Antibody Fv mutations against a bacterial ferredoxin

An arginine projects from a helix at this site on the target, a bacterial ferredoxin, among hydrophobic side chains, lysines and acidic residues. The binder is an antibody Fv.

Target sequence: MSYFQHHVFFCLNQRDKGESCCANLGAEAAFDHMKSRVKALKLNKNHEVRINRAGCLDRCELGPVMVVYPETIWYQFVDNDDIDEIIESHLVNGKPVERLMV

Starting Fv: VH: QVQLQQSGPRLVRPSQTLSLTCAISGDSSSNSVENLSWIRQSPSRGLEWLGRTYSKSTRFDDYAVSVKSRITVNPDTSRNQFTLQLNSVTPEDTALYYCARPDLEIDDSLDTFDYWGQGTLVTVSS VL: QSALTQPASVSGSPGQSITISCTGTSSNNRYLNLVSWYQQHPDKAPKVLLYEENKRPSGVSSRFSGSKSGNTASLTISGLQAEDQADYHCSSLGSITEVVFGGGTKLTVL

The predicted pose of the binder on its target:
């Protein structure tokens, strides 16, 4: 049983210059955006949503990724529209975003 | 005390770019230009939020759907300024334009605007 | 067209209480706990009265209070005074990122 209804982990691992990793692919900006909107929506209260940084999640070859627990759903994302869709569909309405799943 | 002082042209011709500047005083922190928005007011549409920036560098800015294709907002930490550019204006863009900012020490609401500029009435006409 | 609906005008006499409504739609009523209210006198910028439905910033009179029922947020002004004659705007979210305003309500103090 998860403490949070949705617990999101962003891969923000940094590697040597020039190597592929989630931080080099814009994950930190996406993390900041999601965390700001989750807080503005008050979803970070009452154990609903938690957004955390994580080190390597062993899937950096897919580009920027996040994982949502307890559902154990992995997402790829590239822009604000992807992040906003995950927030609205999954974190607010409980409906995973199938097009972004990996 | 935080104050927002606006500047920019008051008359712009159709199809041109509307550019306005908001200067922030009373807050010299590196975050002074974060979470600022542009809001306009007209008799026909009332108050209309146009866009915001979250970061002192460009990142995931938000824009209203109605202007998203034509708008850019730009923070400038080195000059403590926040700029609006609205391209391809029409007479429907005639409005009183405000810059606005939350006060996260008074409340933690990023979408409530505690500080407002004095307003700049911009007329778009040929 | 506004995503938040306010009456165009309301009126009251000094000393009375009045209420201004702000009604959301099915798509934004989930955000009505985040409603803010602004007072705007002629030729002045809006000033925050309430945020997060019913919270008052420091310096705002306790005569201003907020509530929510169903998909309608309300601003109540008790002990109406001549200085309360102004335009009143509600705001909330129309989406997870877009701020929307109501059409505004003109309050006349008789």
């Amino acid at each position: 049983m998860s403490y949070f209804q949705h617990h999101v982990f962003f891969c923000l691992n940094q590697r040597d210059k020039g190597e592929s990793c989630c931080a080099n692919l814009g994950a930190e900006a996406a993390f900041d955006h999601m965390k700001s909107r989750v807080k503005a929506l008050k979803l970070n209260k009452n154990h609903e949503v938690r957004i955390n940084r994580a080190g390597c999640l062993d899937r950096c070859e897919l580009g920027p990724v996040m994982v949502v627990y307890p559902e154990t759903i992995w997402y790829q994302f590239v822009d604000n529209d992807d992040i906003d869709e995950i927030i609205e569909s999954h974190l607010v309405n409980g409906k995973p975003v199938e097009r972004l799943m990996v | 005390q935080v104050q927002l002082q606006q500047s920019g042209p008051r008359l712009v011709r159709p199809s041109q770019t509307l550019s306005l500047t908001c200067a922030i005083s009373g807050d010299s922190s590196s975050n002074s230009v974060e979470n600022l928005s542009w809001i306009r007011q007209s008799p026909s549409r009332g108050l209309e939020w146009l866009g915001r920036t979250y970061s002192k560098s460009t990142r995931f800015d938000d824009y209203a759907v109605s202007v998203k294709s034509r708008i850019t907002v730009n923070p400038d930490t080195s000059r403590n300024q926040f700029t609006l550019q609205l391209n391809s204006v029409t007479p429907e863009d005639t409005a009183l334009y405000y810059c606005a900012r939350p006060d996260l020490e008074i409340d933690d609401s990023l979408d409530t605007f505690d500080y407002w500029g004095q307003g700049t009435l911009v007329t778009v006409s040929s | 067209q506004s995503a938040l609906t306010q009456p165009a005008s309301v009126s009251g006499s000094p000393g009375q209480s009045i209420t201004i409504s702000c009604t959301g739609t099915s798509s934004n009523n989930r955000y009505l706990n985040l409603v803010s209210w602004y007072q705007q006198h002629p030729d002045k910028a809006p000033k925050v009265l309430l945020y997060e439905e019913n919270k008052r910033p420091s310096g705002v009179s306790s005569r201003f209070s907020g509530s929510k029922s169903g998909n309608t947020a309300s601003l109540t002004i008790s002990g109406l005074q001549a200085e309360d004659q102004a335009d009143y705007h509600c705001s909330s979210l129309g989406s997870i990122t877009e701020v929307v305003f109501g059409g505004g309500t003109k309050l006349t103090v008789l």

Numbering runs sequentially along each chain, without an antibody scheme, and the arginine is target R37. All structures and binding outcomes here are computed, with no measurements behind them. Each step mutates the template, meaning the best design so far.

Step 1. Heavy-chain R52F, F60T and D111E go in together. In the template, R52 sits near the like charge of target R37, F60 lies against target A29, A30, H33 and N80, and D111 forms a salt bridge with target R37. Predicted affinity decreases, and the template stays. The variant cannot be placed reliably, and no single mutation can be blamed.

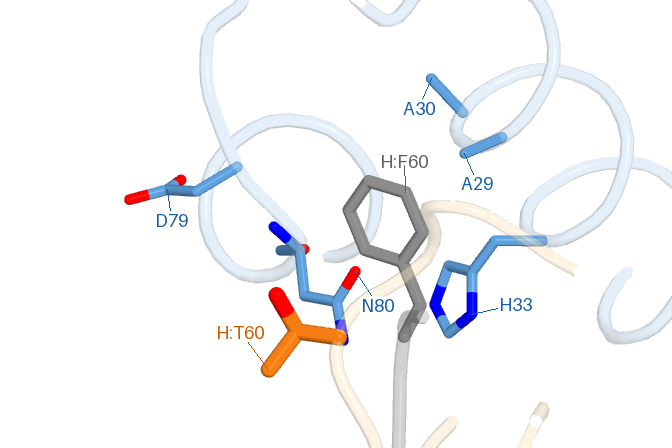
Heavy-chain F60T on the template's pose, with the old side chain gray, the new one orange, and target A29, A30, H33, D79 and N80 blue. Throughout, dashed lines are the polar contacts of just the one model drawn; the description keeps to bonds found in a majority of the models.

Step 2. Heavy-chain R52I alone removes the positive charge beside target R37. The mutation is predicted to impair binding and is dropped. No dependable pose emerges. Any relief from repulsion may be outweighed by putting a branched hydrophobic group in polar surroundings.

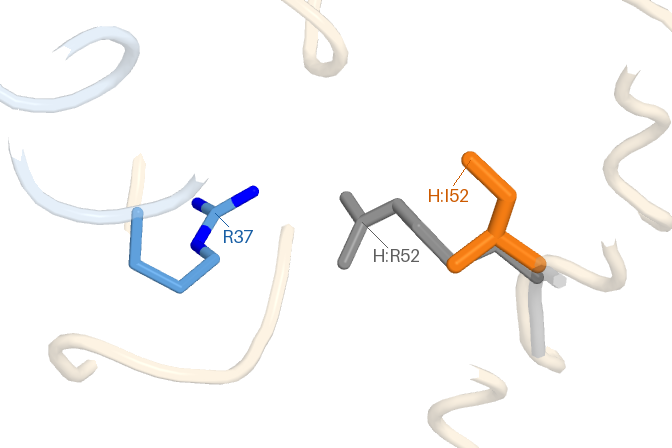
Heavy-chain R52I overlaid on the template's pose, near target R37.

Step 3. Heavy-chain F60Y joins light-chain E52R and I96L. The phenylalanine covers the patch around target H33, and the glutamate pairs with target K42. The isoleucine nestles against target L41, D84, I87 and E88, with a backbone hydrogen bond to target R37. This variant is less likely to bind, by the model, and is set aside. Its placement is uncertain. Reversing the charge opposite target K42 is a plausible cause, though not an isolated one.

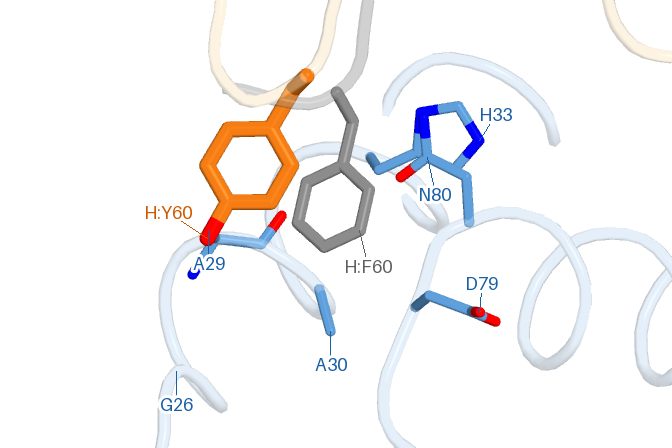
Heavy-chain F60Y on the template's pose, near target A29, A30, H33 and N80.

Step 4. Light-chain E52H replaces the salt-bridge partner of target K42. Predicted affinity is lower, so the glutamate stays. The new contacts are unresolved, but a mostly neutral histidine probably cannot replace the charge pairing.

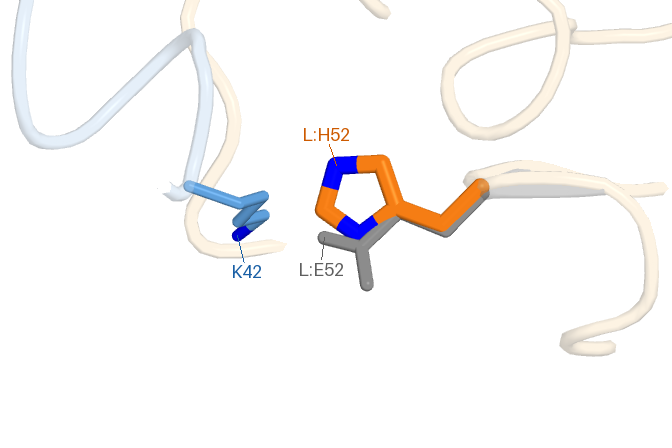
Light-chain E52H on the template's pose, beside target K42.

Step 5. Light-chain Y31P replaces a ring resting on target L41. The variant is predicted to bind more weakly and is discarded. It has no trustworthy pose. Proline offers less surface and restricts the backbone, which may reshape CDR-L1.

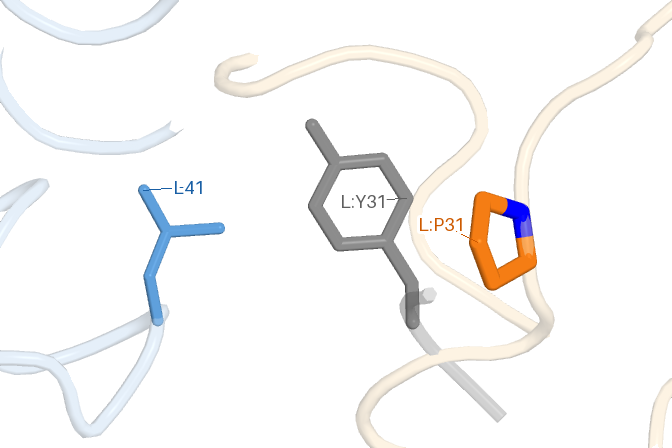
Light-chain Y31P overlaid on the template, with target L41.

Step 6. Heavy-chain R52G removes the side chain next to target R37. Predicted affinity is about the same, and the template is kept. The pose shifts: target R37 gains a salt bridge with heavy-chain D62 and contact with heavy-chain F60, but loses its hydrogen bond to heavy-chain Y54. Heavy-chain F60 leaves target A29 and A30, while light-chain Y31 hydrogen-bonds to target E88. These trades may cancel. The binder's arginine seems dispensable, suggesting that the penalty in step 2 comes from adding isoleucine.

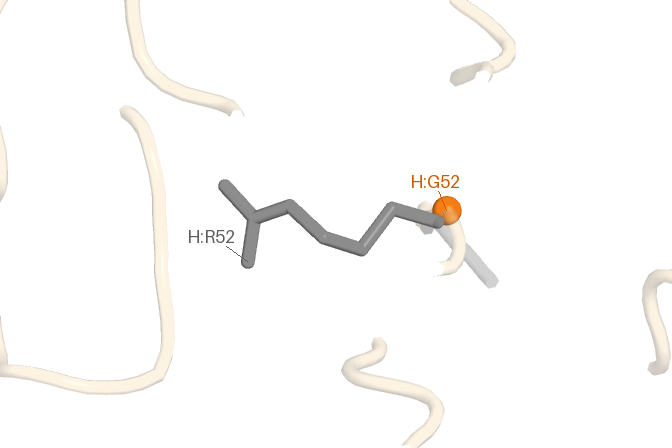
Heavy-chain R52G, with the old binder laid onto the new pose.

Step 7. Light-chain I96Y enlarges the residue seated against target L41, D84, I87 and E88. Predicted affinity decreases, and isoleucine is retained. The model finds no convincing arrangement, perhaps because tyrosine is too long and rigid for this spot.

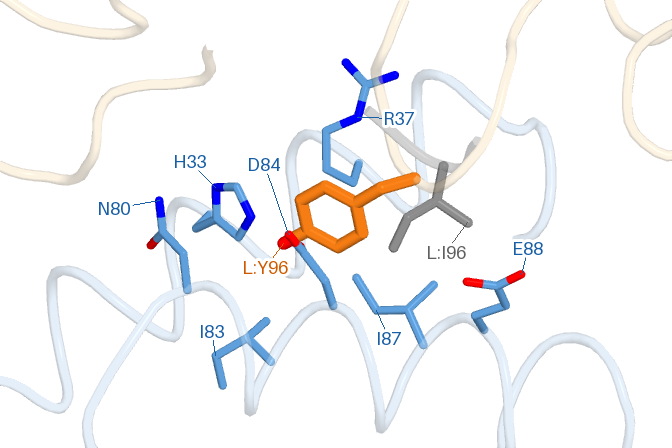
Light-chain I96Y on the template's pose, among target R37, D84, I87 and E88.

Step 8. Light-chain S95K changes a serine with no stable target contact. Predicted affinity increases, and this becomes the template. The lysine only grazes target E88. Elsewhere, heavy-chain D62 pairs with target R37, light-chain Y31 hydrogen-bonds to target E88, and light-chain T97 meets target D84. Heavy-chain F60 leaves target A29 and A30, and heavy-chain K68 loses its salt bridge to target D81. The added positive charge may draw CDR-L3 toward the acidic helix.

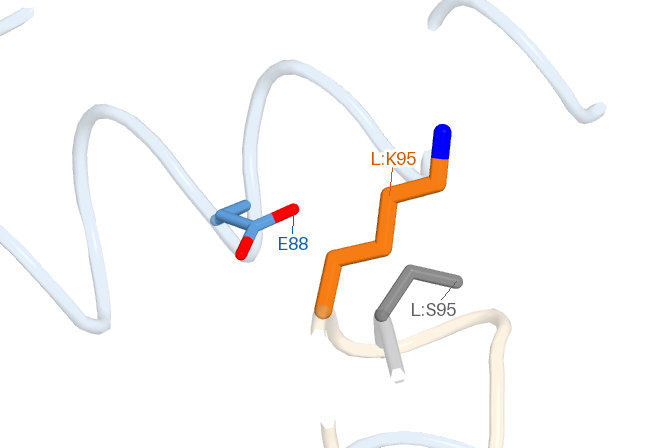
Light-chain S95K beside target E88.

Step 9. Heavy-chain S109E and L110F accompany light-chain T97K. Only the threonine has a consistent partner, target D84. The variant is far less likely to bind, by the model, and is dropped. No reliable pose explains why. Crowding by the larger side chains is possible, but their effects cannot be separated.

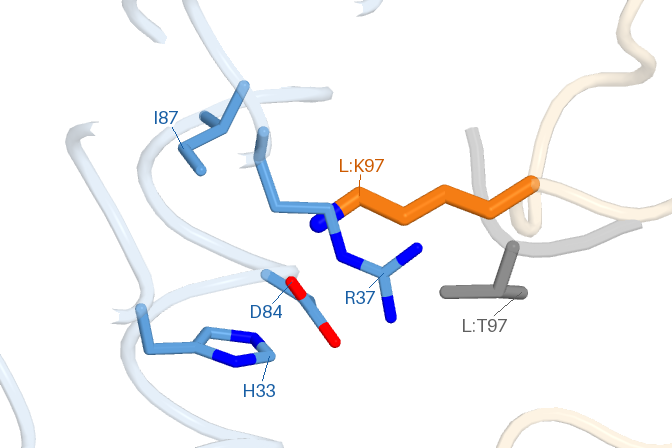
Light-chain T97K on the template's pose, near target H33, R37, D84 and I87.

Step 10. Heavy-chain D108W replaces an aspartate that brushes target K42. Predicted affinity is much lower, so the aspartate stays. The complex is too uncertain to read. Tryptophan adds bulk and removes a negative charge near that lysine, and either could be costly.

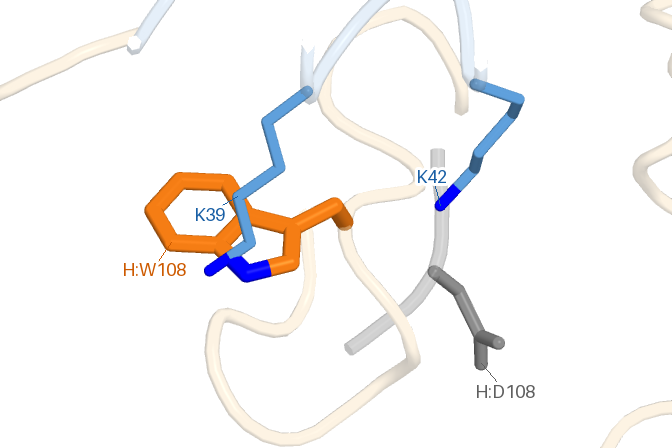
Heavy-chain D108W on the template's pose, with target K39 and K42.

Step 11. Heavy-chain D111H and D114H come with light-chain I96V. Neither aspartate holds a steady contact in this template, while the isoleucine keeps its original partners. The combination is predicted to improve binding and is carried forward. Heavy-chain H111 skims target A40, and heavy-chain H114 has no lasting partner. The valine touches target L41 and E88 but not D84 or I87, and its backbone hydrogen bond goes to target E88 instead of R37. Shedding unpaired negative charges may help, though this step cannot assign credit.

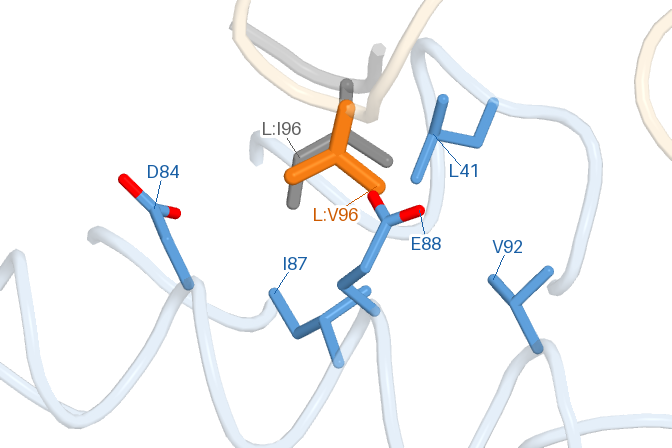
Light-chain I96V among target L41, D84, I87, E88 and V92.

Step 12. Light-chain V96I restores one carbon to the residue touching target L41 and E88. The design is predicted to bind more tightly and becomes the template. Isoleucine keeps the backbone bond to target E88 and also reaches target R37, D84 and I87, probably filling the space better. The gain in step 11 therefore appears to come from one or both histidine mutations.

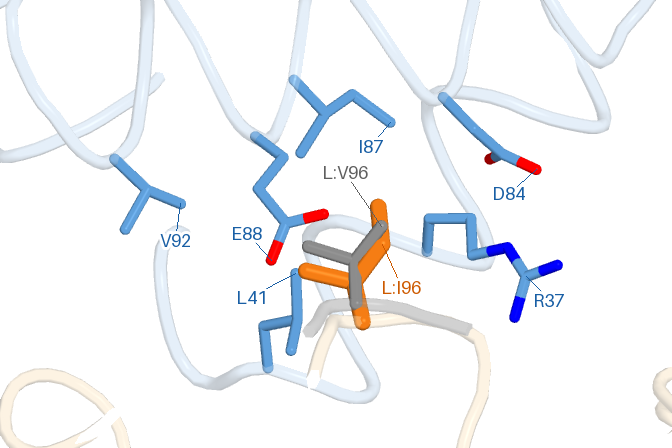
Light-chain V96I among target R37, L41, D84, I87 and E88.

Step 13. Light-chain K95S reverts the lysine at the edge of target E88. Predicted affinity is lower, and lysine stays. Serine makes similarly faint contact, and heavy-chain D107 gains a salt bridge to target K42. These contacts do not explain the loss, but longer-range attraction between lysine and the acidic helix might.

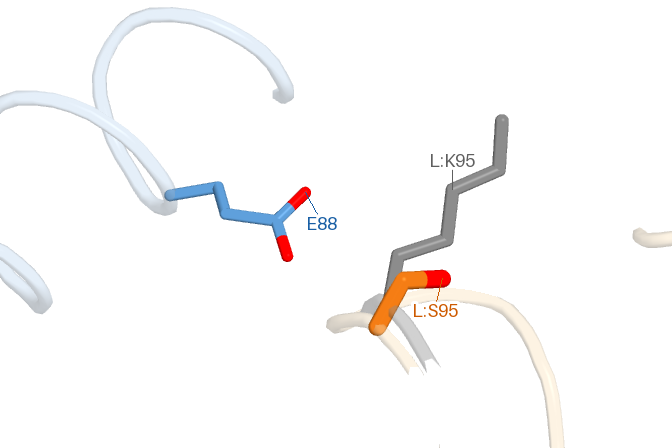
Light-chain K95S beside target E88.

Step 14. Heavy-chain F60N is combined with light-chain K95S and I96V. The phenylalanine rests on target H33, the lysine grazes target E88, and the isoleucine spans target R37, L41, D84, I87 and E88. Predicted affinity decreases sharply, leaving the template unchanged. Asparagine hydrogen-bonds to target H33, serine still skims E88, and valine loses R37. Both light-chain mutations are unfavorable in single comparisons, so the asparagine's share is unknown.

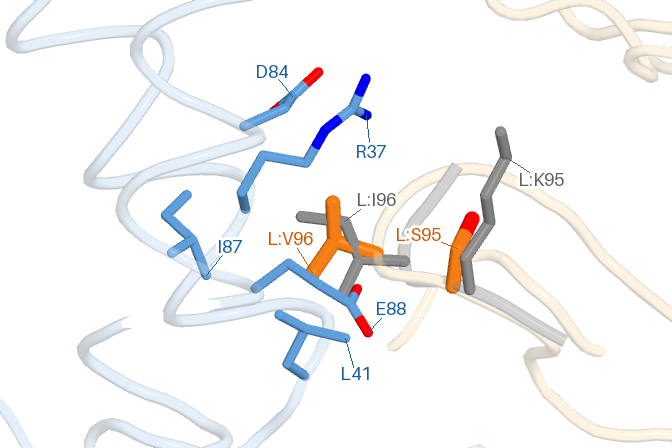
Light-chain I96V and K95S with target R37, L41, D84, I87 and E88.

Step 15. Light-chain K95A trims the lysine near target E88 to a methyl group. The mutation is predicted to impair binding severely and is not kept. Alanine also touches that glutamate lightly. Lost charge is again a likely factor, though the contacts do not show why alanine fares worse than serine.

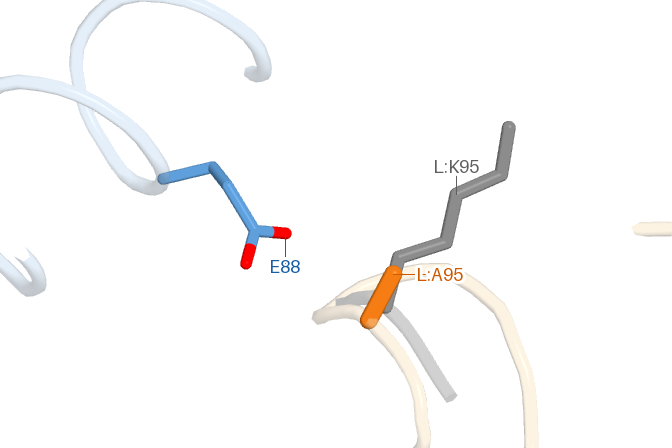
Light-chain K95A beside target E88.

Step 16. Heavy-chain L110V joins light-chain R30K and Y31L. The original leucine contacts target A40. The arginine and tyrosine both lean on target V92, hydrogen-bonding to target N93 and E88 respectively. The variant is predicted to bind far more weakly and is discarded. It settles into no clear pose. Shorter side chains may miss these partners, and leucine lacks tyrosine's hydroxyl.

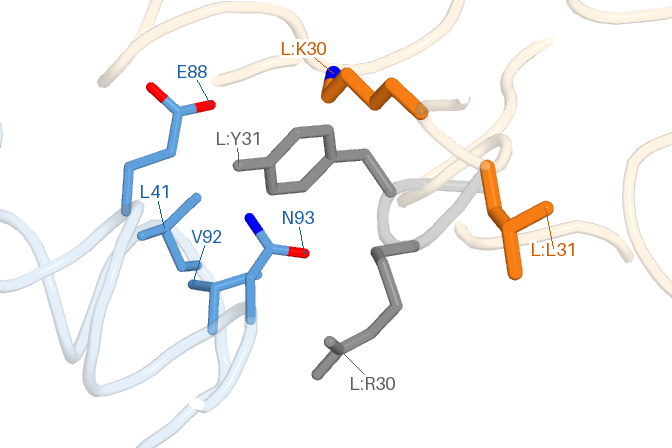
Light-chain R30K and Y31L on the template's pose, near target L41, E88, V92 and N93.

Step 17. Light-chain R30Y alone changes the arginine touching target V92 and N93. Predicted affinity is much lower, and arginine remains. With no credible pose, the reason is tentative: a rigid, neutral ring may not reproduce arginine's flexible reach and hydrogen bonding.

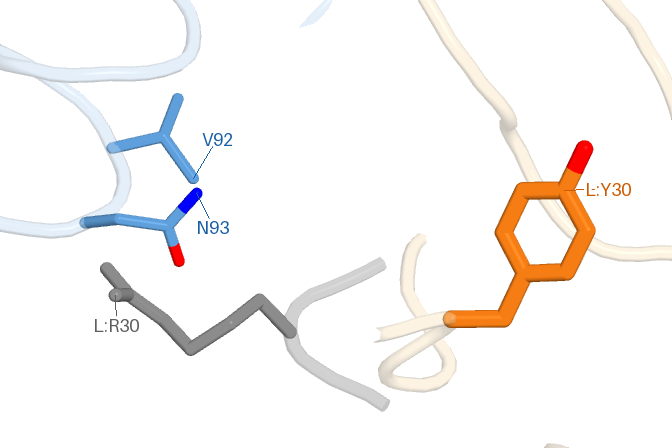
Light-chain R30Y on the template's pose, with target V92 and N93.

Step 18. Heavy-chain S109Y enlarges a serine in slight contact with target A40 and K42. By the model, the variant is far less likely to bind, and the template stands. Tyrosine presses against target K39, A40 and K42, but heavy-chain D108 loses its salt bridge to target K42, and light-chain K55 brings a like charge near that lysine. Light-chain Y31 also loses contact with target V92. The added packing probably fails to repay the disturbed charge pairing.

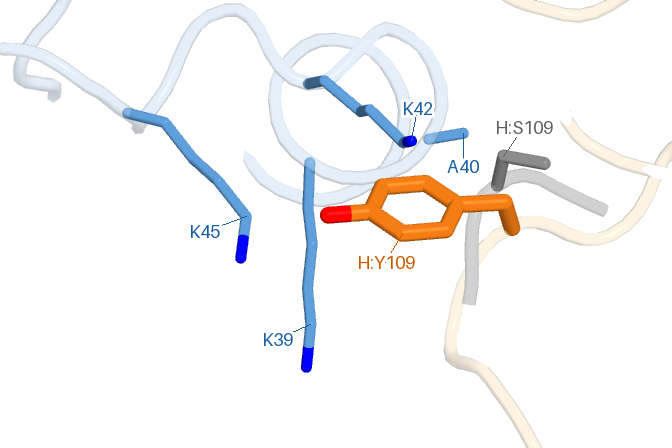
Heavy-chain S109Y with target K39, A40, K42 and K45.

The best design comes from step 12 and carries heavy-chain D111H and D114H with light-chain S95K. Its predicted affinity is far higher than that of the starting Fv, and its interface is modelled with moderate confidence.

Final Fv: VH: QVQLQQSGPRLVRPSQTLSLTCAISGDSSSNSVENLSWIRQSPSRGLEWLGRTYSKSTRFDDYAVSVKSRITVNPDTSRNQFTLQLNSVTPEDTALYYCARPDLEIDDSLHTFHYWGQGTLVTVSS VL: QSALTQPASVSGSPGQSITISCTGTSSNNRYLNLVSWYQQHPDKAPKVLLYEENKRPSGVSSRFSGSKSGNTASLTISGLQAEDQADYHCSSLGKITEVVFGGGTKLTVL

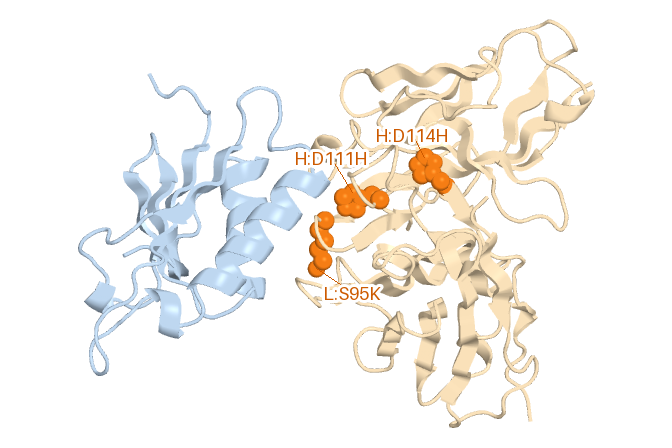
The final complex, with the target pale blue, the binder pale orange and side chains that differ from the start as orange spheres.

The predictions favor isoleucine at light-chain 96, against target R37, L41, D84, I87 and E88, over smaller valine or larger tyrosine. Beside it, they favor lysine at light-chain 95, near the acidic helix, despite its slight contact. Light-chain R30 and Y31 supply long, hydrogen-bonding side chains for target N93 and E88 while covering V92.

The target's basic residues are best met by acids: heavy-chain D62 for R37, and heavy-chain D108 and light-chain E52 for K42. Heavy-chain F60 and Y54 lay rings on target H33 and S36, and heavy-chain L110 and H111 cover target A40. Histidines at heavy-chain 111 and 114, tested only as a pair, are preferred to unpaired aspartates. The predictions argue against removing the acids around target K42, placing large aromatics at heavy-chain 108 or 109, and introducing isoleucine at heavy-chain 52 or proline at light-chain 31.